Side-chain changes in a minibinder for a SUKH-3 immunity protein

The target is the SUKH-3 immunity protein of a toxin-antitoxin system, or possibly one domain of it.

Target sequence: MSRLAQHLARIDVLRVRAFPHQRTEEADVVSGPGYHLAELARSEGFWGDDGTARAGLGEEYEAECGALSTLLSARWGEPQLLGMGGALIRGTEGEEIPEPWRELSGTTPYVELWRAEERWIAVAVTQRGPELPLQLLAAVTVNDPP

Starting binder sequence: GLEEQLEKIKKKLERIKELIEEVKEELENTDDKKKIYKAVFELYLSTKSLIEMVQKLIKDVENQ

A model of the two together, with the target as the first chain:
Amino acid sequence: MSRLAQHLARIDVLRVRAFPHQRTEEADVVSGPGYHLAELARSEGFWGDDGTARAGLGEEYEAECGALSTLLSARWGEPQLLGMGGALIRGTEGEEIPEPWRELSGTTPYVELWRAEERWIAVAVTQRGPELPLQLLAAVTVNDPP
Amino acid sequence: GLEEQLEKIKKKLERIKELIEEVKEELENTDDKKKIYKAVFELYLSTKSLIEMVQKLIKDVENQ
Repeated sequence: MSRLAQHLARIDVLRVRAFPHQRTEEADVVSGPGYHLAELARSEGFWGDDGTARAGLGEEYEAECGALSTLLSARWGEPQLLGMGGALIRGTEGEEIPEPWRELSGTTPYVELWRAEERWIAVAVTQRGPELPLQLLAAVTVNDPP
Repeated sequence: GLEEQLEKIKKKLERIKELIEEVKEELENTDDKKKIYKAVFELYLSTKSLIEMVQKLIKDVENQ
């Protein structure tokens, strides 16, 4: 099964999976009330990097995210482009930002967002810090974007 | 030491200047919201990093 087919299969499982009543963590999925947040891919970290390795892998992860976005768009139409900067600033100022949007707001400038029946699907290339791994994440949630 | 911290701060300022020019360029090219969001987000994060570097410098100076 191709890498993209595996990503789609993971999202399809999460589209129908029940949400737990409290935060749970599996190897590749963090879930909680109303959401699942899955890691579809992860790079190595960038310790000691002057920005060169990060930039190259960033382009690769953005290309993979774009390919996934094309496949999702074939099913659910053009995505909304949601900037995450506002949620990040609001959360920093003490506003409660619901998951998965709080986690995403700290790690990516934007997400692409689809409405799939009763659930939102979002995908993004994320990074928790400049020396930490890049991730390709997919969120499946009933919690509305902030 | 303090001199090394100041050199890192200077380099961060140079990076922030580059990011400002990137934001200006992307704002002139309004067809690509992804590039604008990315550029502004990176500028925001670099600015926060600079503030943290200055805060550490202040603390280190006060603890001499």

Every structure here is predicted, and every verdict on binding is computed from those structures rather than measured.

1. Q: What happens with Lys38Tyr, in the binder's second helix? A: Predicted affinity falls, and the starting design is kept. Lys38 forms a salt bridge with the target's Glu62, whereas the tyrosine mutant cannot be placed on the target with confidence. A bulky, neutral ring is probably a poor substitute for a flexible, positive side chain near this glutamate.

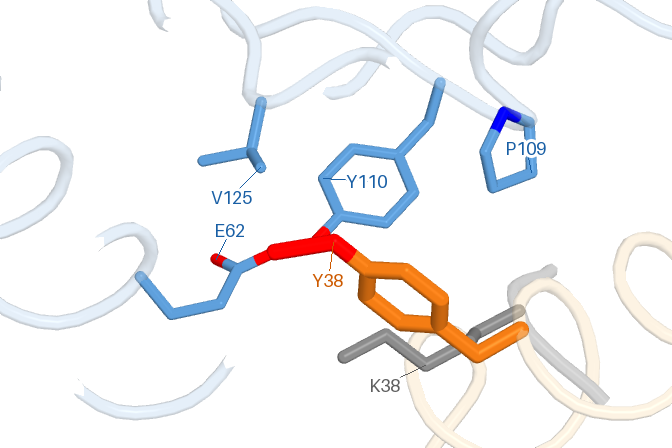
Lys38Tyr, with the old side chain in gray, the new one in orange, and target residues Glu62, Pro109, Tyr110 and Val125 in blue. Only one of the repeated predictions is pictured each time, with dashes for its possible hydrogen bonds; the text goes by what most predictions agree on, which may be fewer bonds.

2. Q: What does removing a hydroxyl next door, through Tyr37Phe, do? A: Predicted affinity holds about level, so Tyr37 stays. Both rings rest against the target's Leu81, Gly83 and Tyr110. That suggests the position works through nonpolar contact, with little help from the hydroxyl.

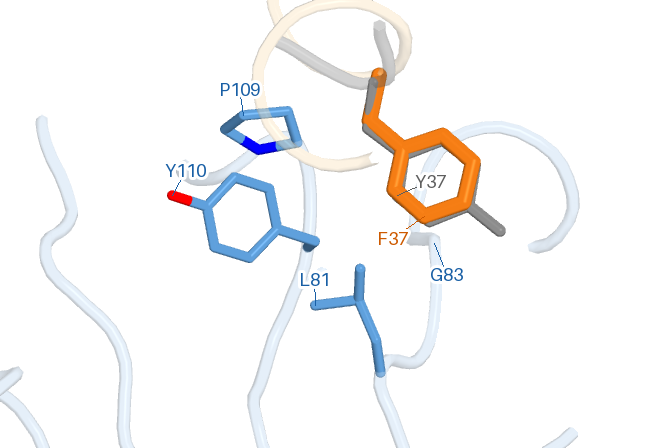
Tyr37Phe beside target residues Leu81, Gly83, Pro109 and Tyr110.

3. Q: How does the binder fare with Phe41His, a turn further along the helix? A: There is little change in predicted affinity, and the mutation is set aside. Phe41 lies against the target's Leu88, Thr108 and Pro109, and the smaller, more polar histidine keeps all but Leu88. Meanwhile binder Tyr37 reaches target Pro109 and binder Tyr44 hydrogen-bonds to target Thr92, which may offset the loss.

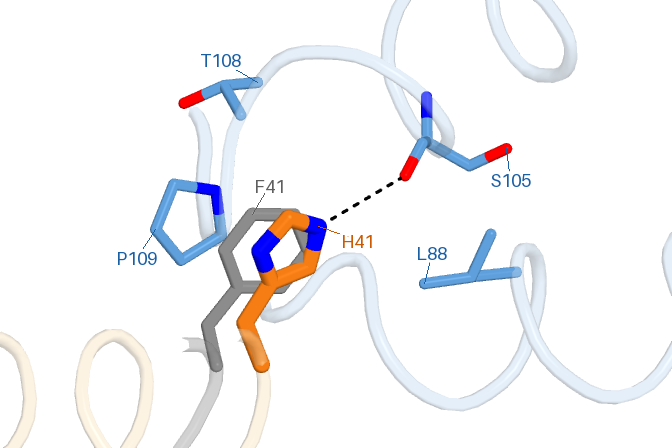
Phe41His with the target's Leu88, Ser105, Thr108 and Pro109.

4. Q: What comes of Ser46Asn, also in the second helix? A: Predicted affinity rises sharply, making this the best design so far. Serine has no stable contact with the target, while the longer asparagine meets Pro130 in a target loop, and the whole binder shifts. Its Lys12 gains a salt bridge to target Glu131, and its Phe41 leaves target Leu88 and picks up Gly106 and Thr107. Binder Tyr37 and Tyr44 lose target Leu81 and Ile89, respectively. The benefit may owe as much to this new seating as to the asparagine's own contact.

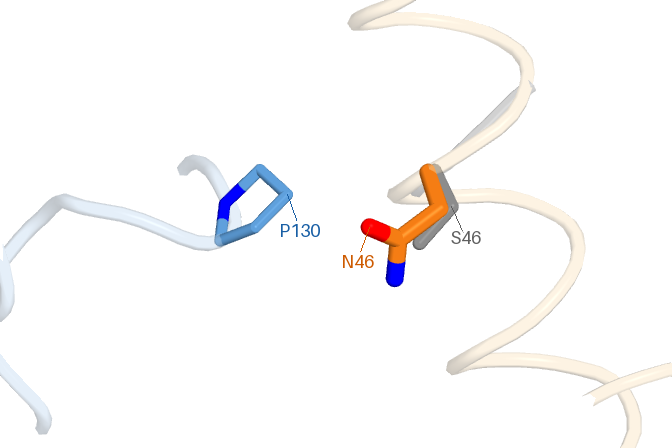
Ser46Asn near target Pro130, with the old binder laid onto the new pose.

5. Q: Lys48Leu trades a charge for a hydrophobic group, with what result? A: The mutant falls below the best design so far in predicted affinity and is dropped. Lys48 only grazes the target's Gly106 and Arg128, and leucine finds no lasting partner. Contacts form elsewhere with target Leu81, Leu88 and Pro109, but binder Leu45 and Asn46 leave target Pro130, and the bridge from binder Lys12 to target Glu131 breaks. Losing hold of that loop is a plausible cause.

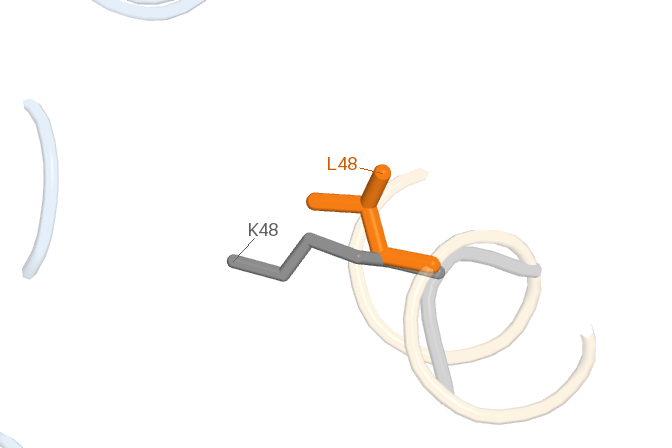
Lys48Leu, with the old binder superimposed on the new pose.

6. Q: What follows from Lys17Pro, in the binder's first helix? A: Predicted affinity is essentially unchanged, and Lys17 is retained. Neither residue engages the target steadily, though binder Tyr37 regains target Leu81. Proline generally disrupts helices, so a neutral result at the interface should not be taken to mean that the fold is equally stable.

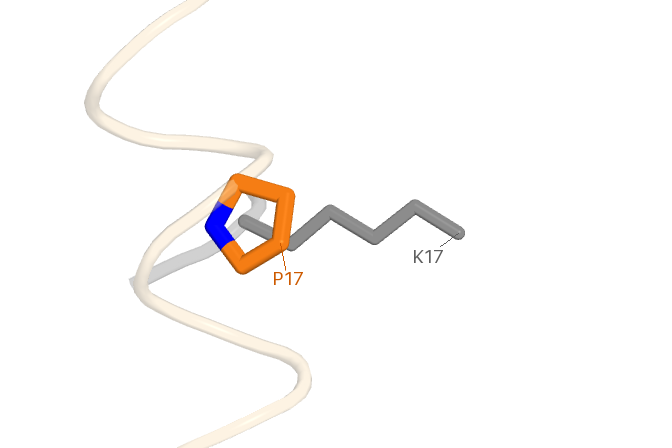
The binder's Lys17Pro mutation in close-up.

7. Q: Back on the second helix, what is the effect of Leu45Tyr? A: It lowers predicted affinity, so leucine remains. Leu45 sits against the target's Gln127, Gly129 and Pro130. Tyrosine instead contacts target Leu88 and hydrogen-bonds to the backbone of Gly106. Binder Tyr37 recovers target Leu81, but binder Lys12, Phe41 and Asn46 lose target Glu131, Gly106 and Pro130, respectively. As with Lys48Leu, contacts gained elsewhere seem not to repay a retreat from the Pro130 loop.

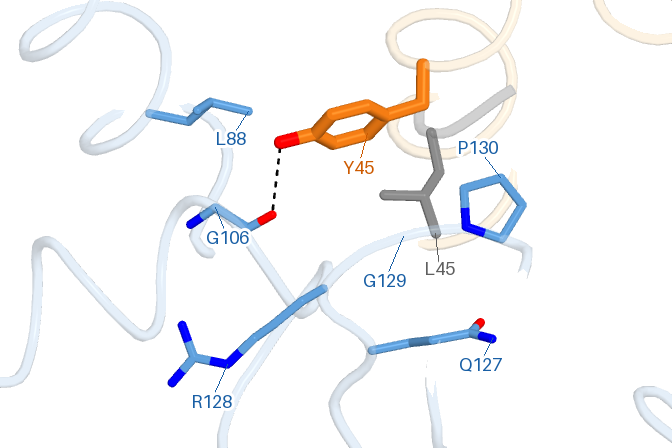
Leu45Tyr among target residues Leu88, Gly106, Gln127, Arg128, Gly129 and Pro130.

8. Q: Where does Phe41Ile, one hydrophobic residue for another, leave the design? A: Predicted affinity falls steeply, and the mutant is discarded. In the best design so far, the phenyl ring lies along the target's Gly106, Thr107, Thr108 and Pro109. With isoleucine, no reliable binding arrangement emerges. Hydrophobicity alone appears insufficient, perhaps because a branched chain cannot cover this stretch as a flat ring does.

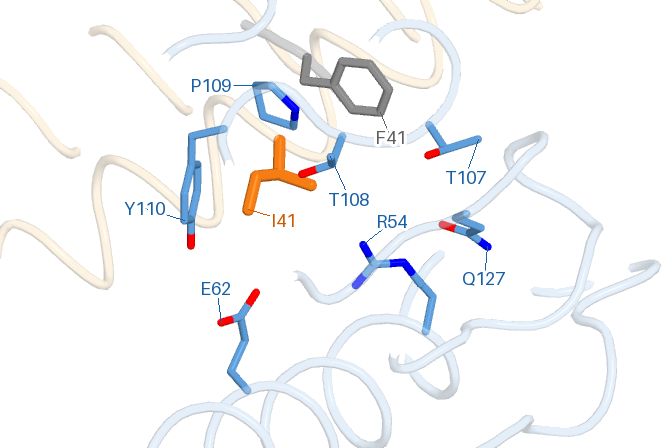
Phe41Ile with target residues including Thr107, Thr108, Pro109 and Tyr110.

9. Q: And what about a small polar residue there, with Phe41Ser? A: Again there is a large fall in predicted affinity, and Phe41 stays. The binder's placement becomes uncertain, so no new contacts can be described. Serine presumably offers too little surface to replace the ring along target residues Gly106 to Pro109.

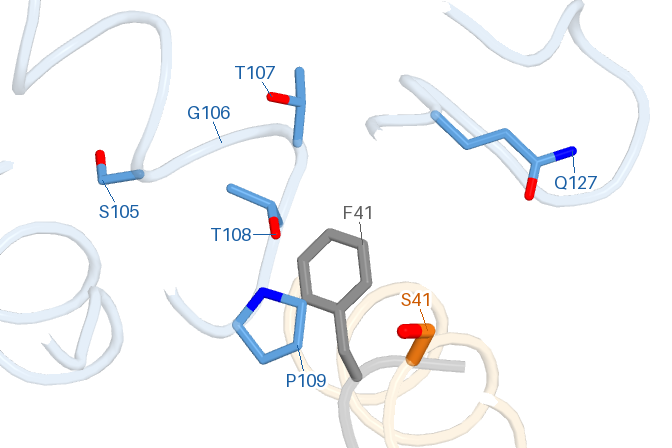
Phe41Ser alongside the target's Ser105 to Pro109 and Gln127.

10. Q: Lys38Arg keeps the charge and changes its shape, so how does it compare? A: Predicted affinity rises, and Arg38 joins Asn46 in the best design so far. In the shifted pose, Lys38 merely leans on target Tyr110. Arginine forms a salt bridge with target Glu62, nestles against Pro109, Tyr110 and Val125, and hydrogen-bonds to Tyr110 and the Val125 backbone. Its long reach and broad guanidinium group probably let it serve these partners together. Binder Tyr37 also gains target Pro109, while binder Phe41 and Leu45 give up target Gly106 and Pro130, respectively.

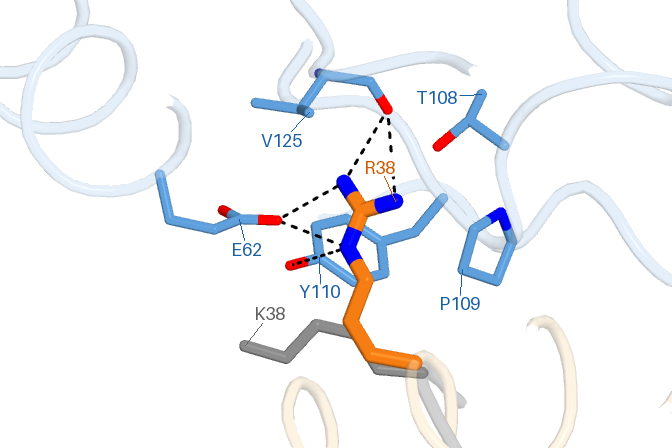
Lys38Arg with target residues Glu62, Thr108, Pro109, Tyr110 and Val125.

11. Q: What does Lys34Thr do, near the start of the second helix? A: Predicted affinity falls, and the lysine is kept. Lys34 lies across the target's Leu81 and Tyr110 and pairs with its Glu112. Threonine preserves the packing but loses the salt bridge. Elsewhere, binder Arg38 adds packing against target Glu62, and binder Glu42 forms a bridge to target Arg54. The missing charge need not be the cause, since short, beta-branched threonine may also cover the patch less fully and suit the helix less well.

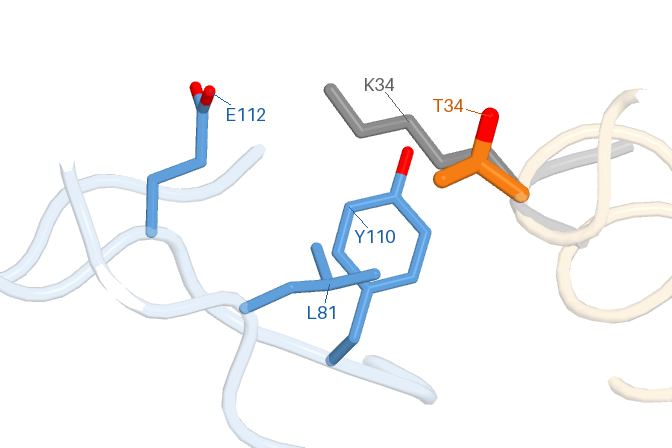
Lys34Thr next to the target's Leu81, Tyr110 and Glu112.

12. Q: How does Phe41His behave now that the binder carries Asn46 and Arg38? A: This time predicted affinity falls a long way, and the mutation is rejected. Histidine touches the same target residues as phenylalanine, Thr107, Thr108 and Pro109, although binder Arg38 loses its hydrogen bond to target Tyr110. These contacts hardly explain so large an effect. The contrast with the earlier Phe41His mutant suggests that a mutation's cost depends on the design around it.

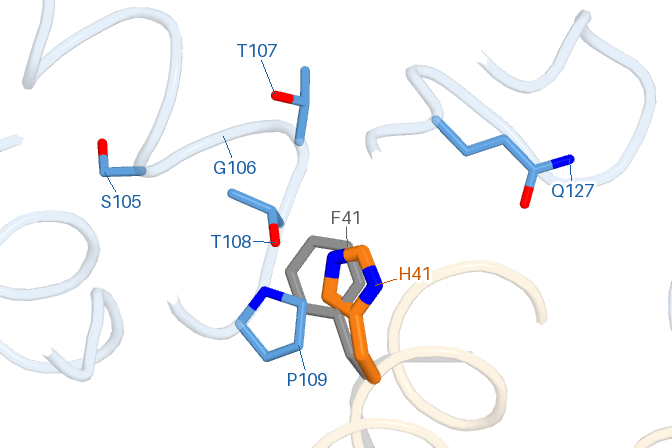
Phe41His shown with target residues Ser105 to Pro109 and Gln127.

13. Q: What is the outcome of Arg38Val? A: A sharp fall in predicted affinity leaves Arg38 in place. Arginine ties together the target's Glu62, Tyr110 and Val125, while the valine mutant yields no trustworthy model of the complex. A likely reason is that valine's short side chain offers neither charge nor hydrogen-bond donors.

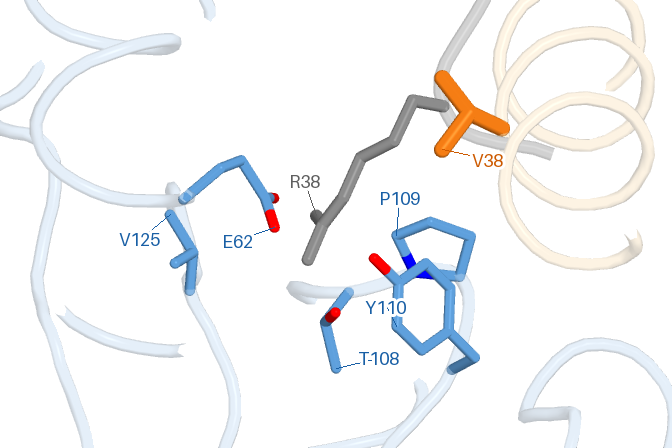
Arg38Val amid the target's Glu62, Thr108, Pro109, Tyr110 and Val125.

14. Q: How about leucine at the same position, in Arg38Leu? A: Predicted affinity again falls far below that of the best design so far, which keeps its arginine. Leucine still touches target Tyr110, but the salt bridge, the hydrogen bonds and the contacts with target Pro109 and Val125 are gone. Nonpolar bulk apparently cannot stand in for that polar network.

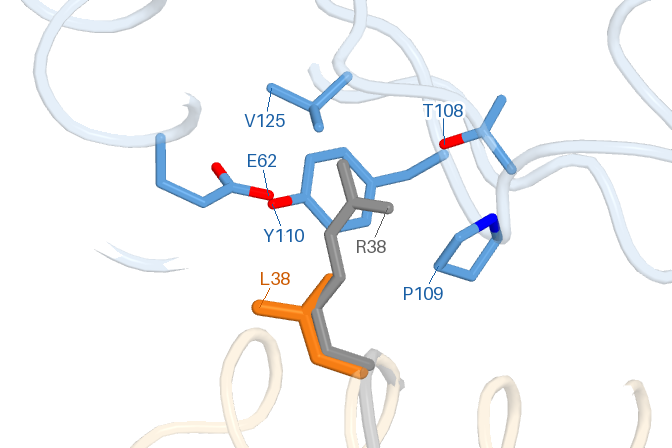
Arg38Leu and target residues Glu62, Thr108, Pro109, Tyr110 and Val125.

15. Q: What happens when Leu6Ala shortens a side chain in the first helix? A: Predicted affinity scarcely moves, and the mutation is not carried forward. Neither leucine nor alanine makes a persistent contact with the target, which fits a position outside the interface.

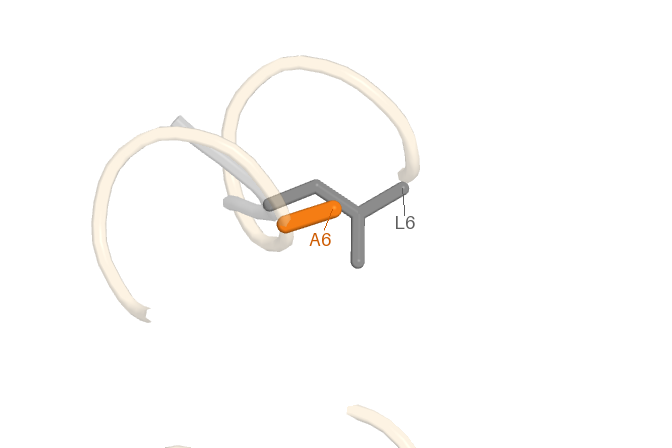
A close view of Leu6Ala in the binder.

16. Q: Tyr37Met replaces a ring with a flexible chain, so what changes? A: Predicted affinity rises, and the mutant becomes the best design so far. Methionine rests on the target's Pro109 and Tyr110 just as tyrosine does, so the contacts alone do not explain the gain. Its pliable, nonpolar chain may fit that surface more closely, an idea consistent with the hydroxyl seeming dispensable in Tyr37Phe.

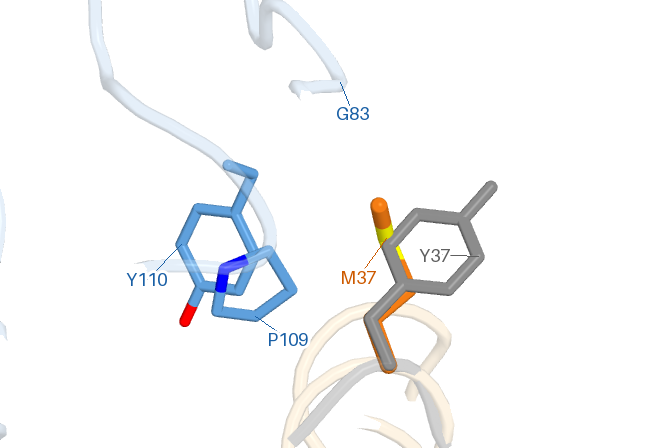
Tyr37Met by the target's Gly83, Pro109 and Tyr110.

17. Q: With Met37 in place, what does Lys34Leu bring? A: Predicted affinity stays about the same, and so Lys34 remains. Leucine keeps the contacts with target Leu81 and Tyr110 but cannot pair with Glu112, and binder Glu42 loses touch with target Arg54. Threonine also forfeits the Glu112 bridge, yet fares worse. Leucine's larger nonpolar surface or greater liking for helices may compensate, though the two mutants are made in different backgrounds.

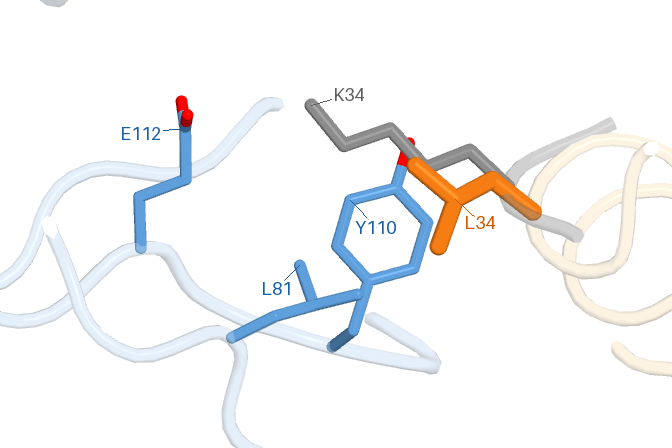
Lys34Leu with target residues Leu81, Tyr110 and Glu112.

18. Q: What does an added hydroxyl do in Phe41Tyr? A: Predicted affinity falls, so phenylalanine is retained. Tyrosine keeps the ring's contacts with target Thr107, Thr108 and Pro109 and adds hydrogen bonds to the backbone of Gly106, Thr107 and Gln127. Binder Lys34 also gains packing against target Glu112. None of this accounts for a decline, but stripping water from the hydroxyl may cost more than the new bonds return.

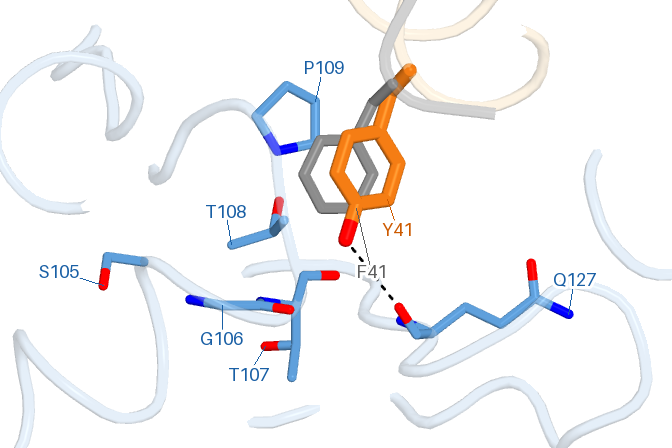
Phe41Tyr beside target residues Ser105 to Pro109 and Gln127.

19. Q: How does the design respond to Phe41Val? A: Predicted affinity falls heavily, and the mutation is not adopted. Phenylalanine spans the target's Thr107, Thr108 and Pro109, whereas valine leaves the binder without a dependable docked position. As with isoleucine, a beta-branched side chain seems unable to reproduce the ring's fit.

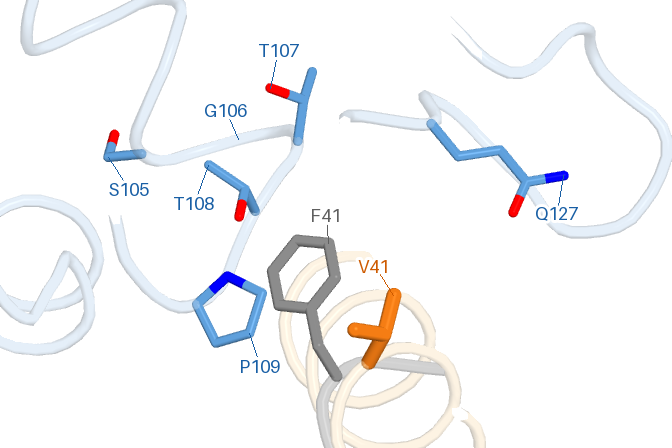
Phe41Val near the target's Ser105 to Pro109 and Gln127.

The best design overall combines Tyr37Met, Lys38Arg and Ser46Asn. Its interface is modelled with confidence, and its predicted affinity is far above that of the starting design.

Final binder sequence: GLEEQLEKIKKKLERIKELIEEVKEELENTDDKKKIMRAVFELYLNTKSLIEMVQKLIKDVENQ

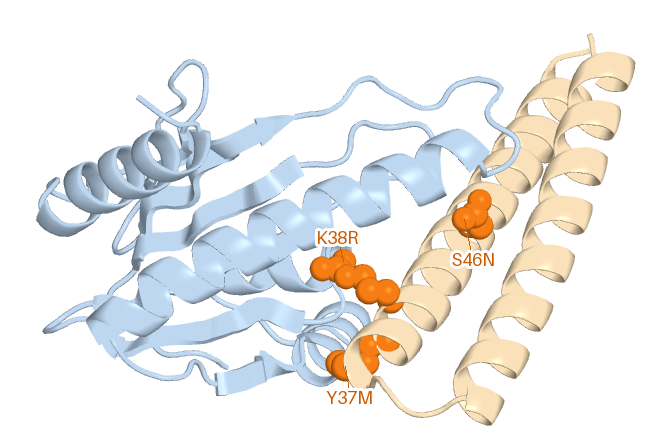
The whole final complex, with the target in pale blue, the binder in pale orange, and side chains that differ from the start as orange spheres.

For this target, the predictions favor an interface carried by the binder's second helix, with Arg38 and Phe41 at its center. Position 38 does best with a long, positive hydrogen-bond donor that reaches the target's Glu62, Tyr110 and Val125. Position 41 calls for a flat, nonpolar ring against target Thr107 to Pro109. Beside them, methionine is preferred at 37, and either lysine or leucine at 34 can cover target Leu81 and Tyr110.

The predictions also favor a hold on the target's Pro130 loop, where binder Leu45, Asn46 and Ser49 gather around the proline and Lys12, from the first helix, pairs with target Glu131. Binder Glu42 and Tyr44 add contacts with target Arg54 and Leu88, although alternatives at 12, 42, 44 and 49 are untested. The changes to avoid are uncharged residues at 38, small, branched or polar replacements at 41, threonine at 34, and mutations such as Leu45Tyr and Lys48Leu that loosen the modelled grip on the Pro130 loop.